The target is a phage protein, shown here as a single chain that may be only one domain of the whole. The binder is an antibody Fv, made of a VH and a VL chain.

Target sequence: MAELKNTITSVESTVKVTSKIKESTNLEGTVDIEKDGMKQTVLTISCNLTQNTVANVQTYPTNPNNMQLFFDNQEAAEAEVEKFRKIAKEKGKGLNCFVF

Starting binder: VH: EVQLVESGGGLVQPGGSLRLSCAASGFTFKYGVIHWVRQAPGKGLEWVAVVDTFDGETNYADSVKGRFTISADTSKNTAYLQMNSLRAEDTAVYYCSRQTPEGGQPLFYWGQGTLVTVSS VL: DIQMTQSPSSLSASVGDRVTITCRASQDINNFLAWYQQKPGKAPKLLIYSATNLQSGVPSRFSGSRSGTDFTLTISSLQPEDFATYYCQQFDLYPLTLTFGQGTKVEIK

The predicted pose of the binder on its target:
Amino acid sequence: MAELKNTITSVESTVKVTSKIKESTNLEGTVDIEKDGMKQTVLTISCNLTQNTVANVQTYPTNPNNMQLFFDNQEAAEAEVEKFRKIAKEKGKGLNCFVF
Amino acid sequence: EVQLVESGGGLVQPGGSLRLSCAASGFTFKYGVIHWVRQAPGKGLEWVAVVDTFDGETNYADSVKGRFTISADTSKNTAYLQMNSLRAEDTAVYYCSRQTPEGGQPLFYWGQGTLVTVSS
Amino acid sequence: DIQMTQSPSSLSASVGDRVTITCRASQDINNFLAWYQQKPGKAPKLLIYSATNLQSGVPSRFSGSRSGTDFTLTISSLQPEDFATYYCQQFDLYPLTLTFGQGTKVEIK
């Protein structure tokens, strides 16, 4: 046997409901070299941008067998990495994320 | 190995100007973040300025803003601190330091310092 | 502006003592705090980065800890070579800004 009393006890309370949003963006890219009609990816590039942190632009060789193709075109390949870094730094400013 | 060598310190009168140099080696300078930190005789460390050598972005301590200009010349692997309208309170040893990218942030590499004396 | 309040400004201790130095930030700085040791006539040397991480080549008697905005450098067993001045340093991201504490001079009895 249950008696339901709809008794509302008025408690003066300051209810504070909050949330914390932490944004992140993962940037990925490749450096491709086309020679004699054949396209090969020589580097992958990544940068994980998390709000209120620091980040690094990282590069990885894709295959040791195409490293000579990279070295033969190194100045141009490095210029594409610099373009990626510029994009990463710009996006980092919007996240309060300093990109090295 | 990473090296930072400051030069250009000396005696200067109040209201004068002086340009400090920080010659760098042992790392890829165009991806550097270079700070100037000073220490007045018998006093603590005070951050002065920063330059990001990649994009040329700068920032300054309030105590020097408008009087000091930090810059970098990637062709010479050198950062500079142009100090104008010098005051007696600018008397200090000036260090340049590199903020490291790995592990995020500290001033790991320091030069030996160069003394600036502002006196009549 | 973030203020770093470092205490004490000086202390004396004996070899073998446990020594603690504190820095209090005026607001939340995450773990963006480093500790430095400076001996007379020398540039500062990094001890601790990211509040708790021991820099390579630094003796394990040094440690860092964080409780909210309070940061502590601990020397578990003071050695004669540890007399120096210690500084905390925070950084902020955009715009990039650094602030040092006032320093703590550690003297060996």

Residues are numbered sequentially along each chain shown, not by an antibody numbering scheme. The target's site combines a charged helix face (E82, R85, K86, K89, G92, K93) with a greasy strand patch (V54, F98, V99, F100, beside the polar N56) and nearby loop residues N52, T53, N96 and C97. In the starting model, VH K30, D52 and E57 pair with helix charges, VH F54 lies across the helix, and VH V33, Q99 and P101 meet the phenylalanines. VL F32, L93, Y94 and L96 cover the loops and F98. Every structure and every binding outcome described here comes from a structure prediction model, not from an experiment. Each mutant is compared with the running best, which changes only when a mutant is predicted to beat it.

In the starting binder, VL L93 packs against the target's N52, T53, N96 and F98, and VL L96 packs against F98. If you try L93->W together with L96->Y in VL, what outcome for predicted binding would you anticipate?

Prediction: a decline. The running best stays as it is. The model gives no trustworthy placement for either new side chain, so their contacts can't be described. A likely reason is size: both mutations put bulky rings where leucines already fit.

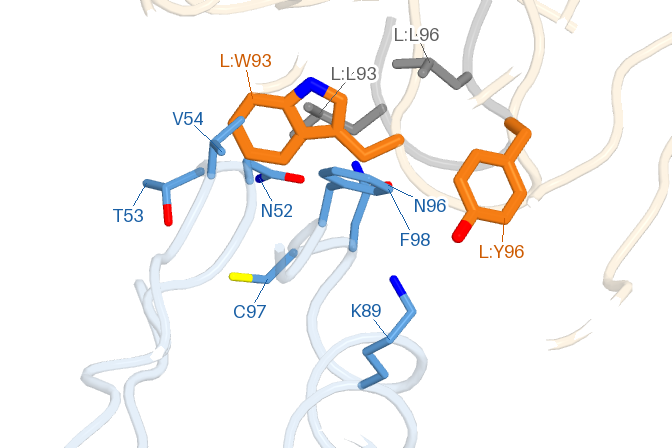
Close-up of VL L93->W and L96->Y, with the old side chains in gray, the new ones in orange and target residues, including N52, T53, N96 and F98, in blue. Here and below, any dashes link polar atoms that lie close in one sampled model; the text counts only contacts that most of the models share.

VH Q105 packs against the target's V54. Describe the predicted binding consequence of the VH Q105->G mutant.

Prediction: improvement. This mutation is carried forward. G105 makes only slight contact with V54, while VH P101 now also packs against N56. Glutamine is a long polar side chain beside a greasy valine, so losing it probably costs little; the mutation stands alone, so the gain is its own.

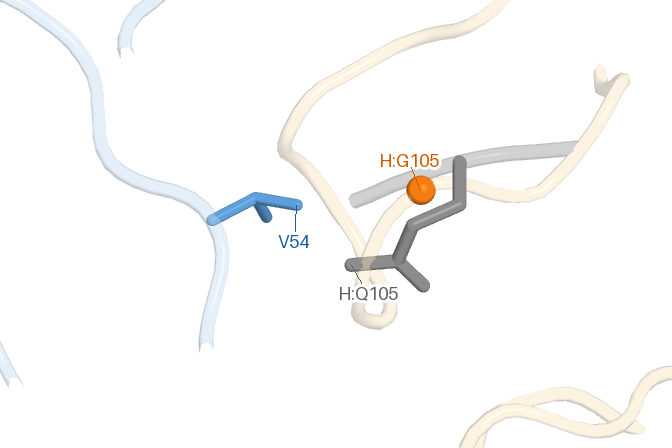
Close-up of VH Q105->G beside the target's V54.

VH T100 only grazes the target's F100. VL Y94 does much more, packing against K93, N96, C97 and F98 while its side chain hydrogen-bonds to the backbone of C97. With budget only for variants predicted to improve binding, does the mutant VH T100->Y plus VL Y94->S qualify?

Prediction: it doesn't; binding goes down, by a large margin. The running best is unchanged. Neither new side chain is placed reliably. Serine is too small to replace the tyrosine ring's packing, which may explain much of the loss, though T100->Y could share the blame.

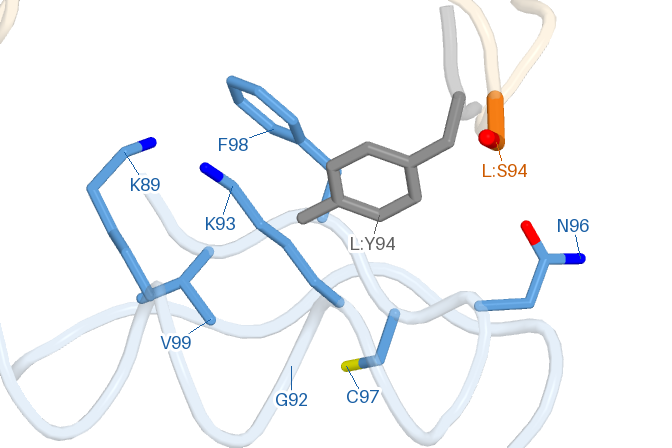
Close-up of VL Y94->S, with target residues including K93, N96, C97 and F98.

VH E57 sits at the edge of the site, lightly touching the target's K93, and VH G104 lightly touches V54. What would you anticipate for predicted binding if E57->R and G104->L are made together in VH?

Prediction: a large decline. Neither mutation is kept. The model offers no dependable position for R57 or L104. Arginine brings positive charge towards a lysine, so repulsion is a plausible contributor, but the pair can't be separated.

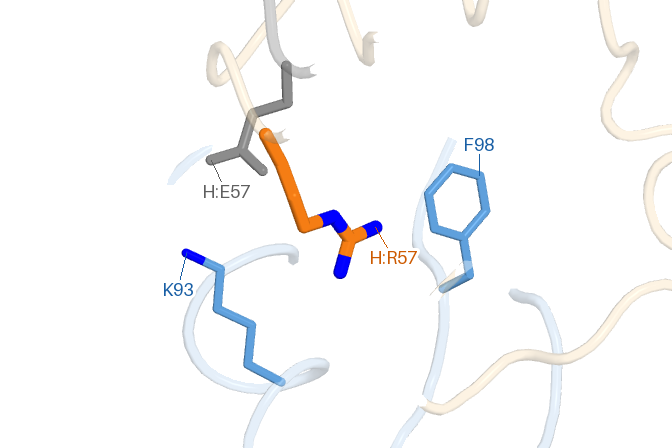
Close-up of VH E57->R, with the target's K93 and F98.

VH T100 is still the residue that just brushes the target's F100. What does T100->L alone do to predicted binding?

Prediction: nothing. Binding is about the same, and the running best stays. L100 also only brushes F100, and VL L93 loses its packing on F98. The greasier side chain finds no firmer hold, which fits the flat result.

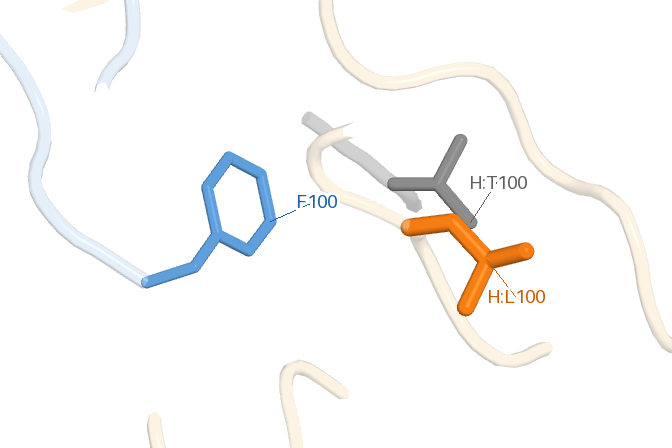
Close-up of VH T100->L beside the target's F100.

VL Y94 packs against the target's K93, N96, C97 and F98 and hydrogen-bonds to the backbone of C97. Y94->F keeps the ring but removes the hydroxyl. Does this single mutation qualify as a predicted improvement?

Prediction: it doesn't; binding is flat. The running best stays. F94 packs against the same four residues without the hydrogen bond. The ring probably matters more here than the hydroxyl.

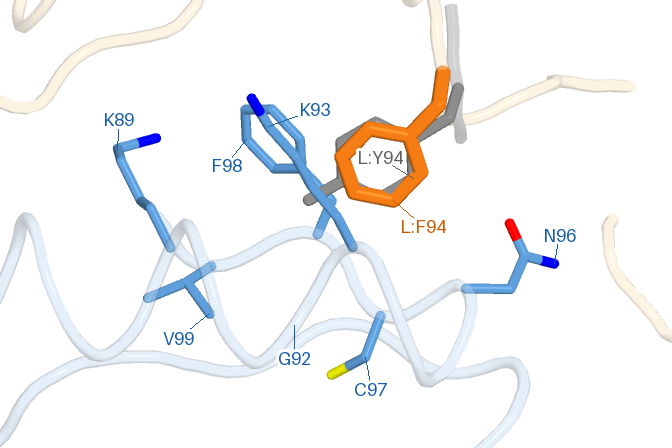
Close-up of VL Y94->F, with target residues including K93, N96, C97 and F98.

VH P101 packs against the target's N56 and F100, and VL Y94 keeps the contacts just described. If you combine VH P101->F with VL Y94->Q, what outcome for predicted binding would you anticipate?

Prediction: a large decline. The running best is untouched. Both replacements lack a reliable modelled position. Glutamine has polarity but no aromatic ring, a likely handicap at position 94; the bulkier F101 may also hurt, and this mutant can't say which matters more.

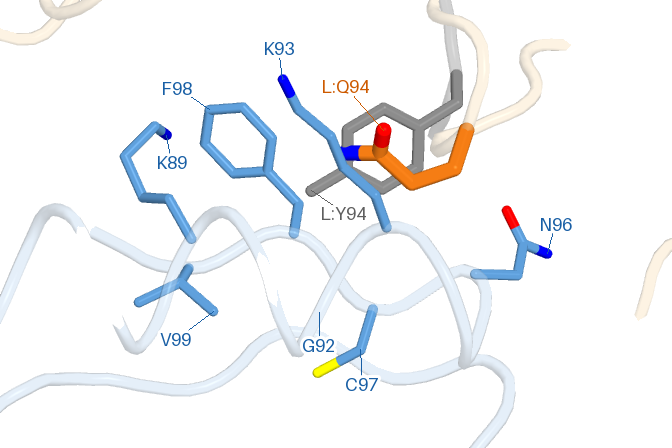
Close-up of VL Y94->Q, with target residues including K93, N96, C97 and F98.

VH V33 packs against the target's F98 and F100, and VH Q99 packs against F100. Describe the predicted consequence of making V33->M and Q99->V together.

Prediction: decline, and a large one. The running best stays. M33 keeps F100 but loses F98, while V99 still packs against F100. VH Y31 gains a hydrogen bond to E82, yet VL Y94 loses both its hydrogen bond to the C97 backbone and its packing there. The longer M33 may fit this spot poorly, but the two mutations aren't separated.

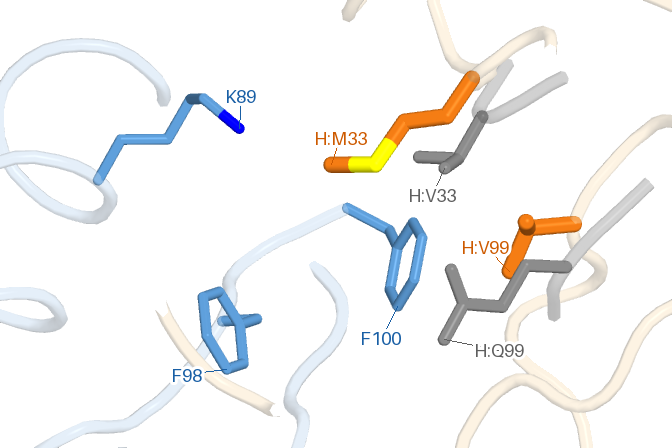
Close-up of VH V33->M and Q99->V, with the target's K89, F98 and F100.

VH F54 lies over the target's helix, packing against E82, R85, K86 and K89, and its neighbour D55 lightly touches K89. Does the VH mutant F54->K plus D55->E qualify as a predicted improvement?

Prediction: it doesn't; binding goes down sharply. Both mutations are dropped. The new side chains have no settled position in the model. K54 swaps an aromatic ring for positive charge near R85, K86 and K89, so repulsion is a reasonable suspicion; D55->E at least keeps its negative charge.

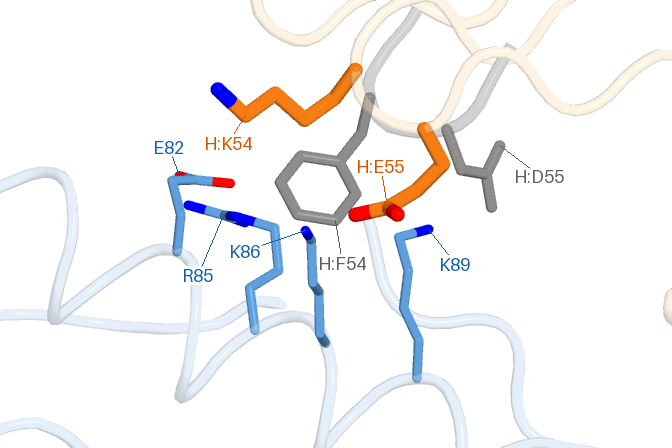
Close-up of VH F54->K and D55->E, with the target's E82, R85, K86 and K89.

This mutant has three mutations. VH E57, which lightly touches the target's K93, becomes D. VL F32, packed against N52 and T53, becomes M. VL F91, packed against V54, becomes W. What outcome for predicted binding would you anticipate?

Prediction: a large decline. The running best holds. None of the three new side chains is placed with confidence, so the contacts don't explain the loss, and it can't be assigned to any one of them.

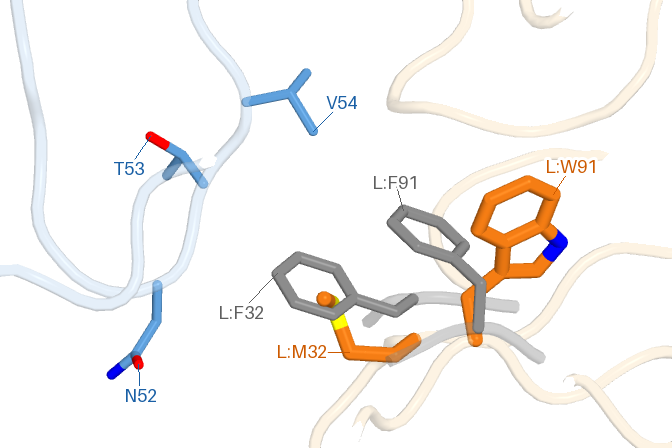
Close-up of VL F32->M and F91->W, with the variant laid onto the earlier design's pose and the target's N52, T53 and V54 shown.

VH K30 forms salt bridges with the target's E78 and E82, VH F54 packs against E82, R85, K86 and K89, and VH G104 lightly touches V54. What is the predicted effect of K30->N, F54->Y and G104->W together?

Prediction: decline, again large. Nothing is carried forward. N30 has no steady contact with the target, Y54 keeps only R85 and K89, and W104 packs against V54. Losing the lysine's charge pairing probably hurts, and the added tryptophan contact doesn't make up for the combined losses.

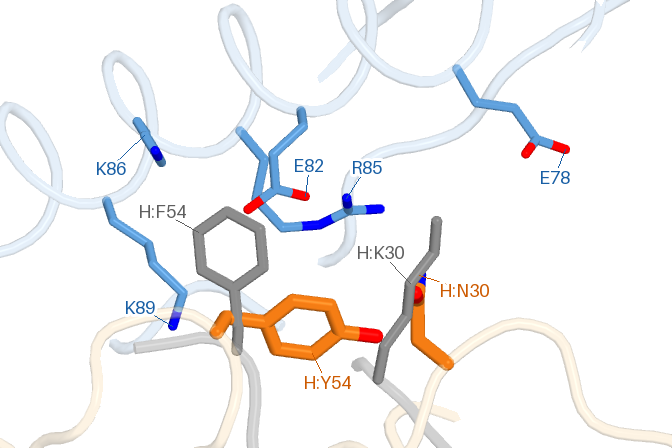
Close-up of VH F54->Y and K30->N, with the target's E78, E82, R85, K86 and K89.

VH Q99 packs against the target's F100, and its neighbour T100 only grazes the same residue. Does the VH mutant Q99->M plus T100->S qualify as a predicted improvement?

Prediction: it qualifies; binding goes up. Both mutations join the running best. M99 still packs against F100, S100 still grazes it, and VL L93 loses its packing on N96. Methionine is greasier than glutamine and should suit a phenylalanine better, though the two mutations arrive together.

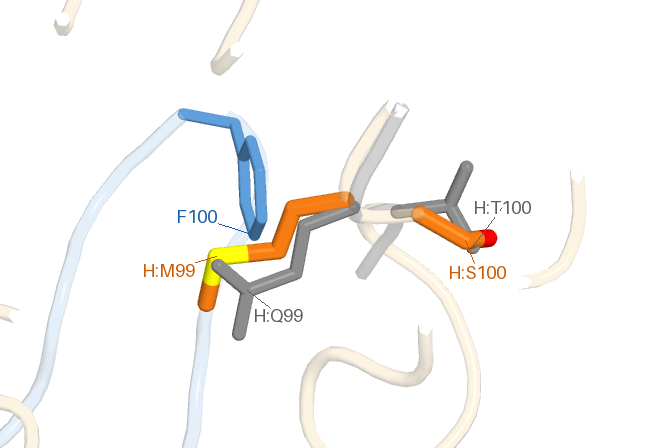
Close-up of VH Q99->M and T100->S beside the target's F100.

In VL, N30 and F32 both pack against the target's N52, while Y94 packs against G92, K93, N96, C97 and F98 and hydrogen-bonds to the C97 backbone. If you try N30->D, F32->I and Y94->K together, what outcome for predicted binding would you anticipate?

Prediction: a large decline. The running best stays. D30 gains a salt bridge with K22, and VL D28 gains one with K20. I32 only grazes N52 and T53, though, and K94 keeps just N96. VL L93 moves from F98 to N52 and T53. Lysine supplies no ring and adds positive charge near K93, a likely part of the problem.

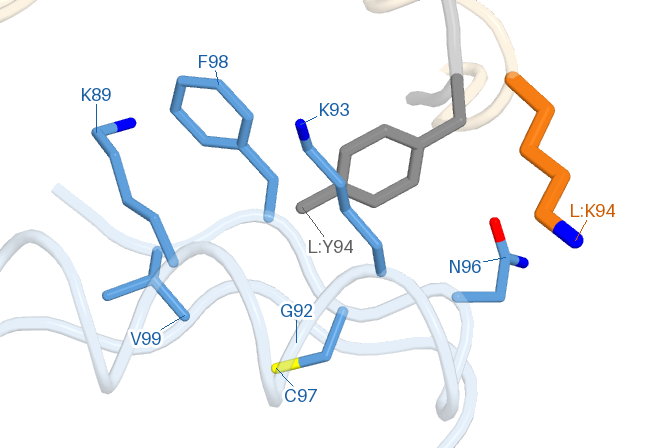
Close-up of VL Y94->K, with target residues including G92, K93, N96, C97 and F98.

The running best still has VH S100 grazing the target's F100, VL F32 packed against N52, and VL Y94 with its broad set of contacts. Describe the predicted effect of VH S100->T with VL F32->D and Y94->R.

Prediction: decline. The running best is unchanged. T100 still grazes F100, D32 has no steady contact, and R94 packs only against N96, although it keeps a hydrogen bond to the C97 backbone. VL L93 trades F98 for N52, T53 and N96, and VL N30 lets go of N52. Losing two aromatic rings probably outweighs the hydrogen bond that remains.

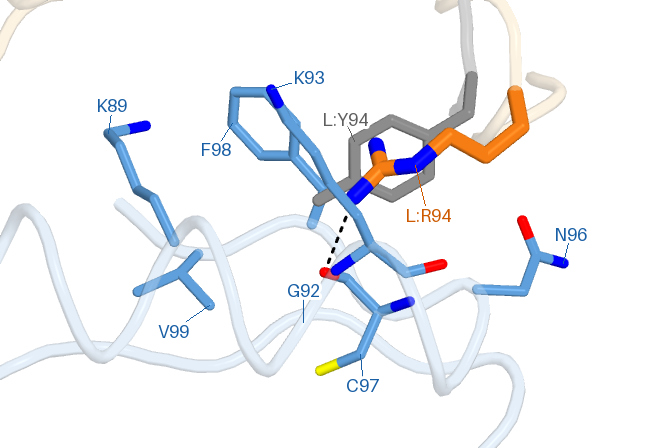
Close-up of VL Y94->R, with target residues including G92, K93, N96, C97 and F98.

VH G103, VH F108 and VL D92 all lack steady contact with the target. Does the mutant VH G103->A and F108->D with VL D92->N qualify as a predicted improvement?

Prediction: it qualifies; binding goes up. All three mutations are carried forward. A103 lightly touches V54, while D108 and N92 still have no steady contact. Elsewhere, VH M99 adds packing on F98, and the backbone of VH P101 hydrogen-bonds to N56. Against that, VH K30 loses its salt bridge with E82, V33 its packing on F100, and F54 its packing on E82. These mixed changes don't clearly explain the gain, and no single mutation can claim it.

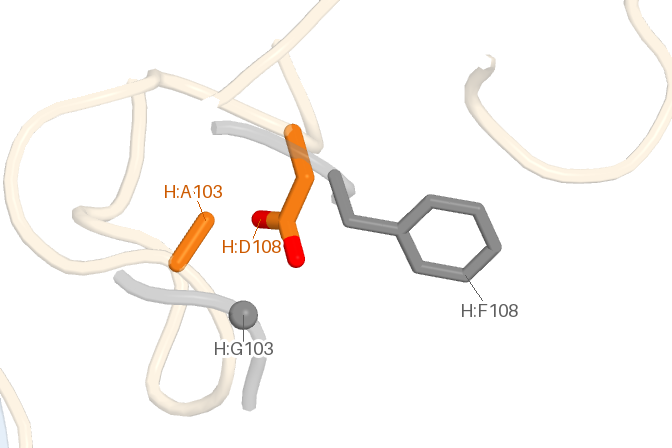
Close-up of VH G103->A and F108->D, where no target residue is close enough to be drawn.

VH M99 now packs against the target's F98 and F100, VH S100 grazes F100, and VL N53 has no steady contact. If you make M99->Q and S100->T in VH and N53->T in VL, what outcome for predicted binding would you anticipate?

Prediction: a large decline. The running best stays. Q99 keeps F100 but loses F98, T100 still only grazes F100, and T53 touches nothing steadily. The VH contacts from K30 to E82, V33 to F100 and F54 to E82 all return, yet they don't rescue the mutant. Swapping a greasy side chain for a polar one beside two phenylalanines is the likeliest reason, though not an isolated one.

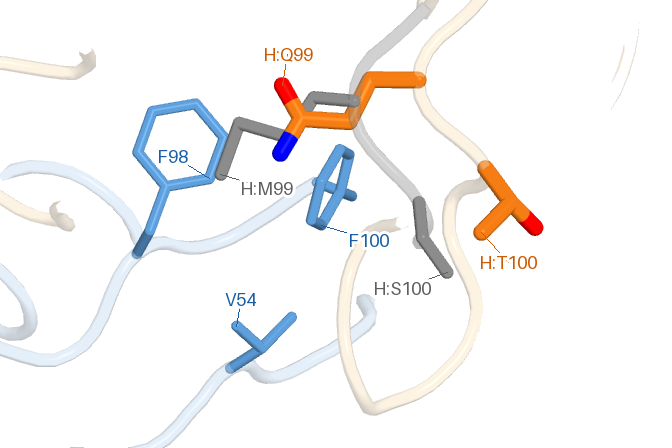
Close-up of VH M99->Q and S100->T, with the target's V54, F98 and F100.

VH P101 packs against the target's F100, and its backbone hydrogen-bonds to N56. What verdict describes the predicted effect of P101->A alone?

Prediction: none. Binding is about the same, and the running best keeps its proline. A101 still packs against F100 but loses the hydrogen bond to N56. The packing that remains may be enough to hold binding level.

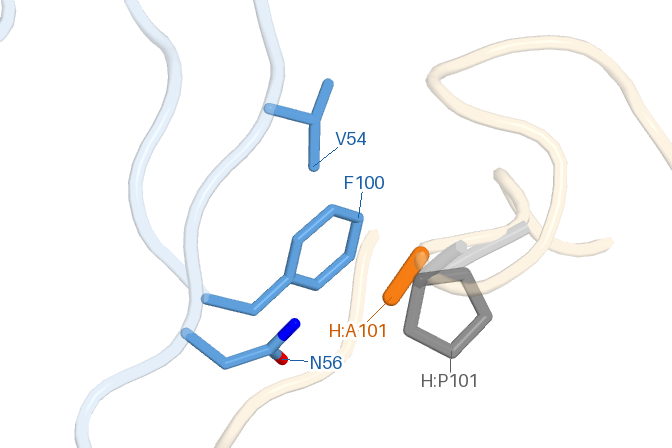
Close-up of VH P101->A, with the target's V54, N56 and F100.

VH V33 packs against the target's F98, P101 has the contacts just described, and P106 has no steady contact. Does the triple VH mutant V33->A, P101->A and P106->A qualify as a predicted improvement?

Prediction: it doesn't; binding is flat. The running best stays. A33 and A106 have no steady contact, and A101 keeps F100 without the hydrogen bond to N56. VH Y31 gains a hydrogen bond to R85, while VL N30 packs against N52 and hydrogen-bonds to it. These new contacts may offset the lost ones.

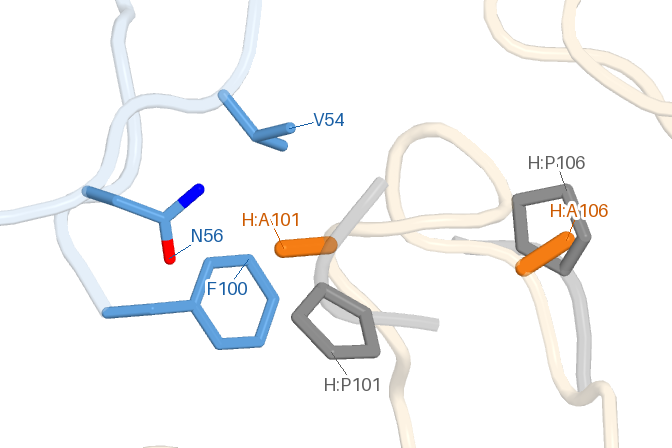
Close-up of VH P101->A and P106->A, with the target's V54, N56 and F100.

So which binder is best overall? It is the starting design carrying Q105->G, Q99->M, T100->S, G103->A and F108->D in VH, and D92->N in VL. It is predicted to bind far better than the start, and its modelled interface earns moderate confidence.

Final binder: VH: EVQLVESGGGLVQPGGSLRLSCAASGFTFKYGVIHWVRQAPGKGLEWVAVVDTFDGETNYADSVKGRFTISADTSKNTAYLQMNSLRAEDTAVYYCSRMSPEAGGPLDYWGQGTLVTVSS VL: DIQMTQSPSSLSASVGDRVTITCRASQDINNFLAWYQQKPGKAPKLLIYSATNLQSGVPSRFSGSRSGTDFTLTISSLQPEDFATYYCQQFNLYPLTLTFGQGTKVEIK

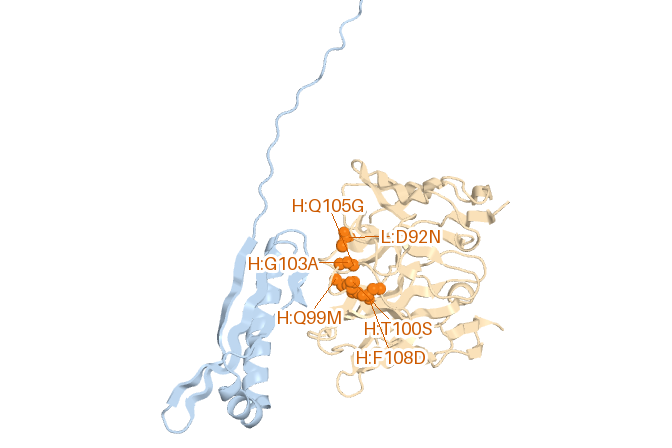
The whole final complex, with the target in pale blue, the binder in pale orange and the side chains that differ from the start as orange spheres.

What does this target want from a binder? The predictions favor an aromatic ring at VL 94, over the target's K93, N96, C97 and F98. Phenylalanine alone matches tyrosine there, while every mutant with S, Q, K or R at that position declines, always alongside other mutations. They also favor a greasy side chain at VH 99 against F98 and F100: methionine arrives with a gain and leaves with a large loss, each time in company, and valine appears only in a declining pair.

Over the charged helix, keeping VH F54 looks sensible, since both mutants that replace it fall sharply, and VH D52 keeps its salt bridge with K89 in the final model, though it is never varied. VH K30 is less clear: a mutant that removes it declines, yet its salt bridge is absent from the improved final model. Near N52 and F98, leaving VL F32, L93 and L96 alone is the cautious choice, because every mutant that changes them declines, though none tests one of them singly.

Small is enough near V54 and N56. Glycine at VH 105 is the one improvement that a single mutation explains, and alanine at VH 101 costs nothing. The predictions advise against polar or positively charged replacements at VL 94, added positive charge facing the helix lysines, and bulk forced into spots that are already filled.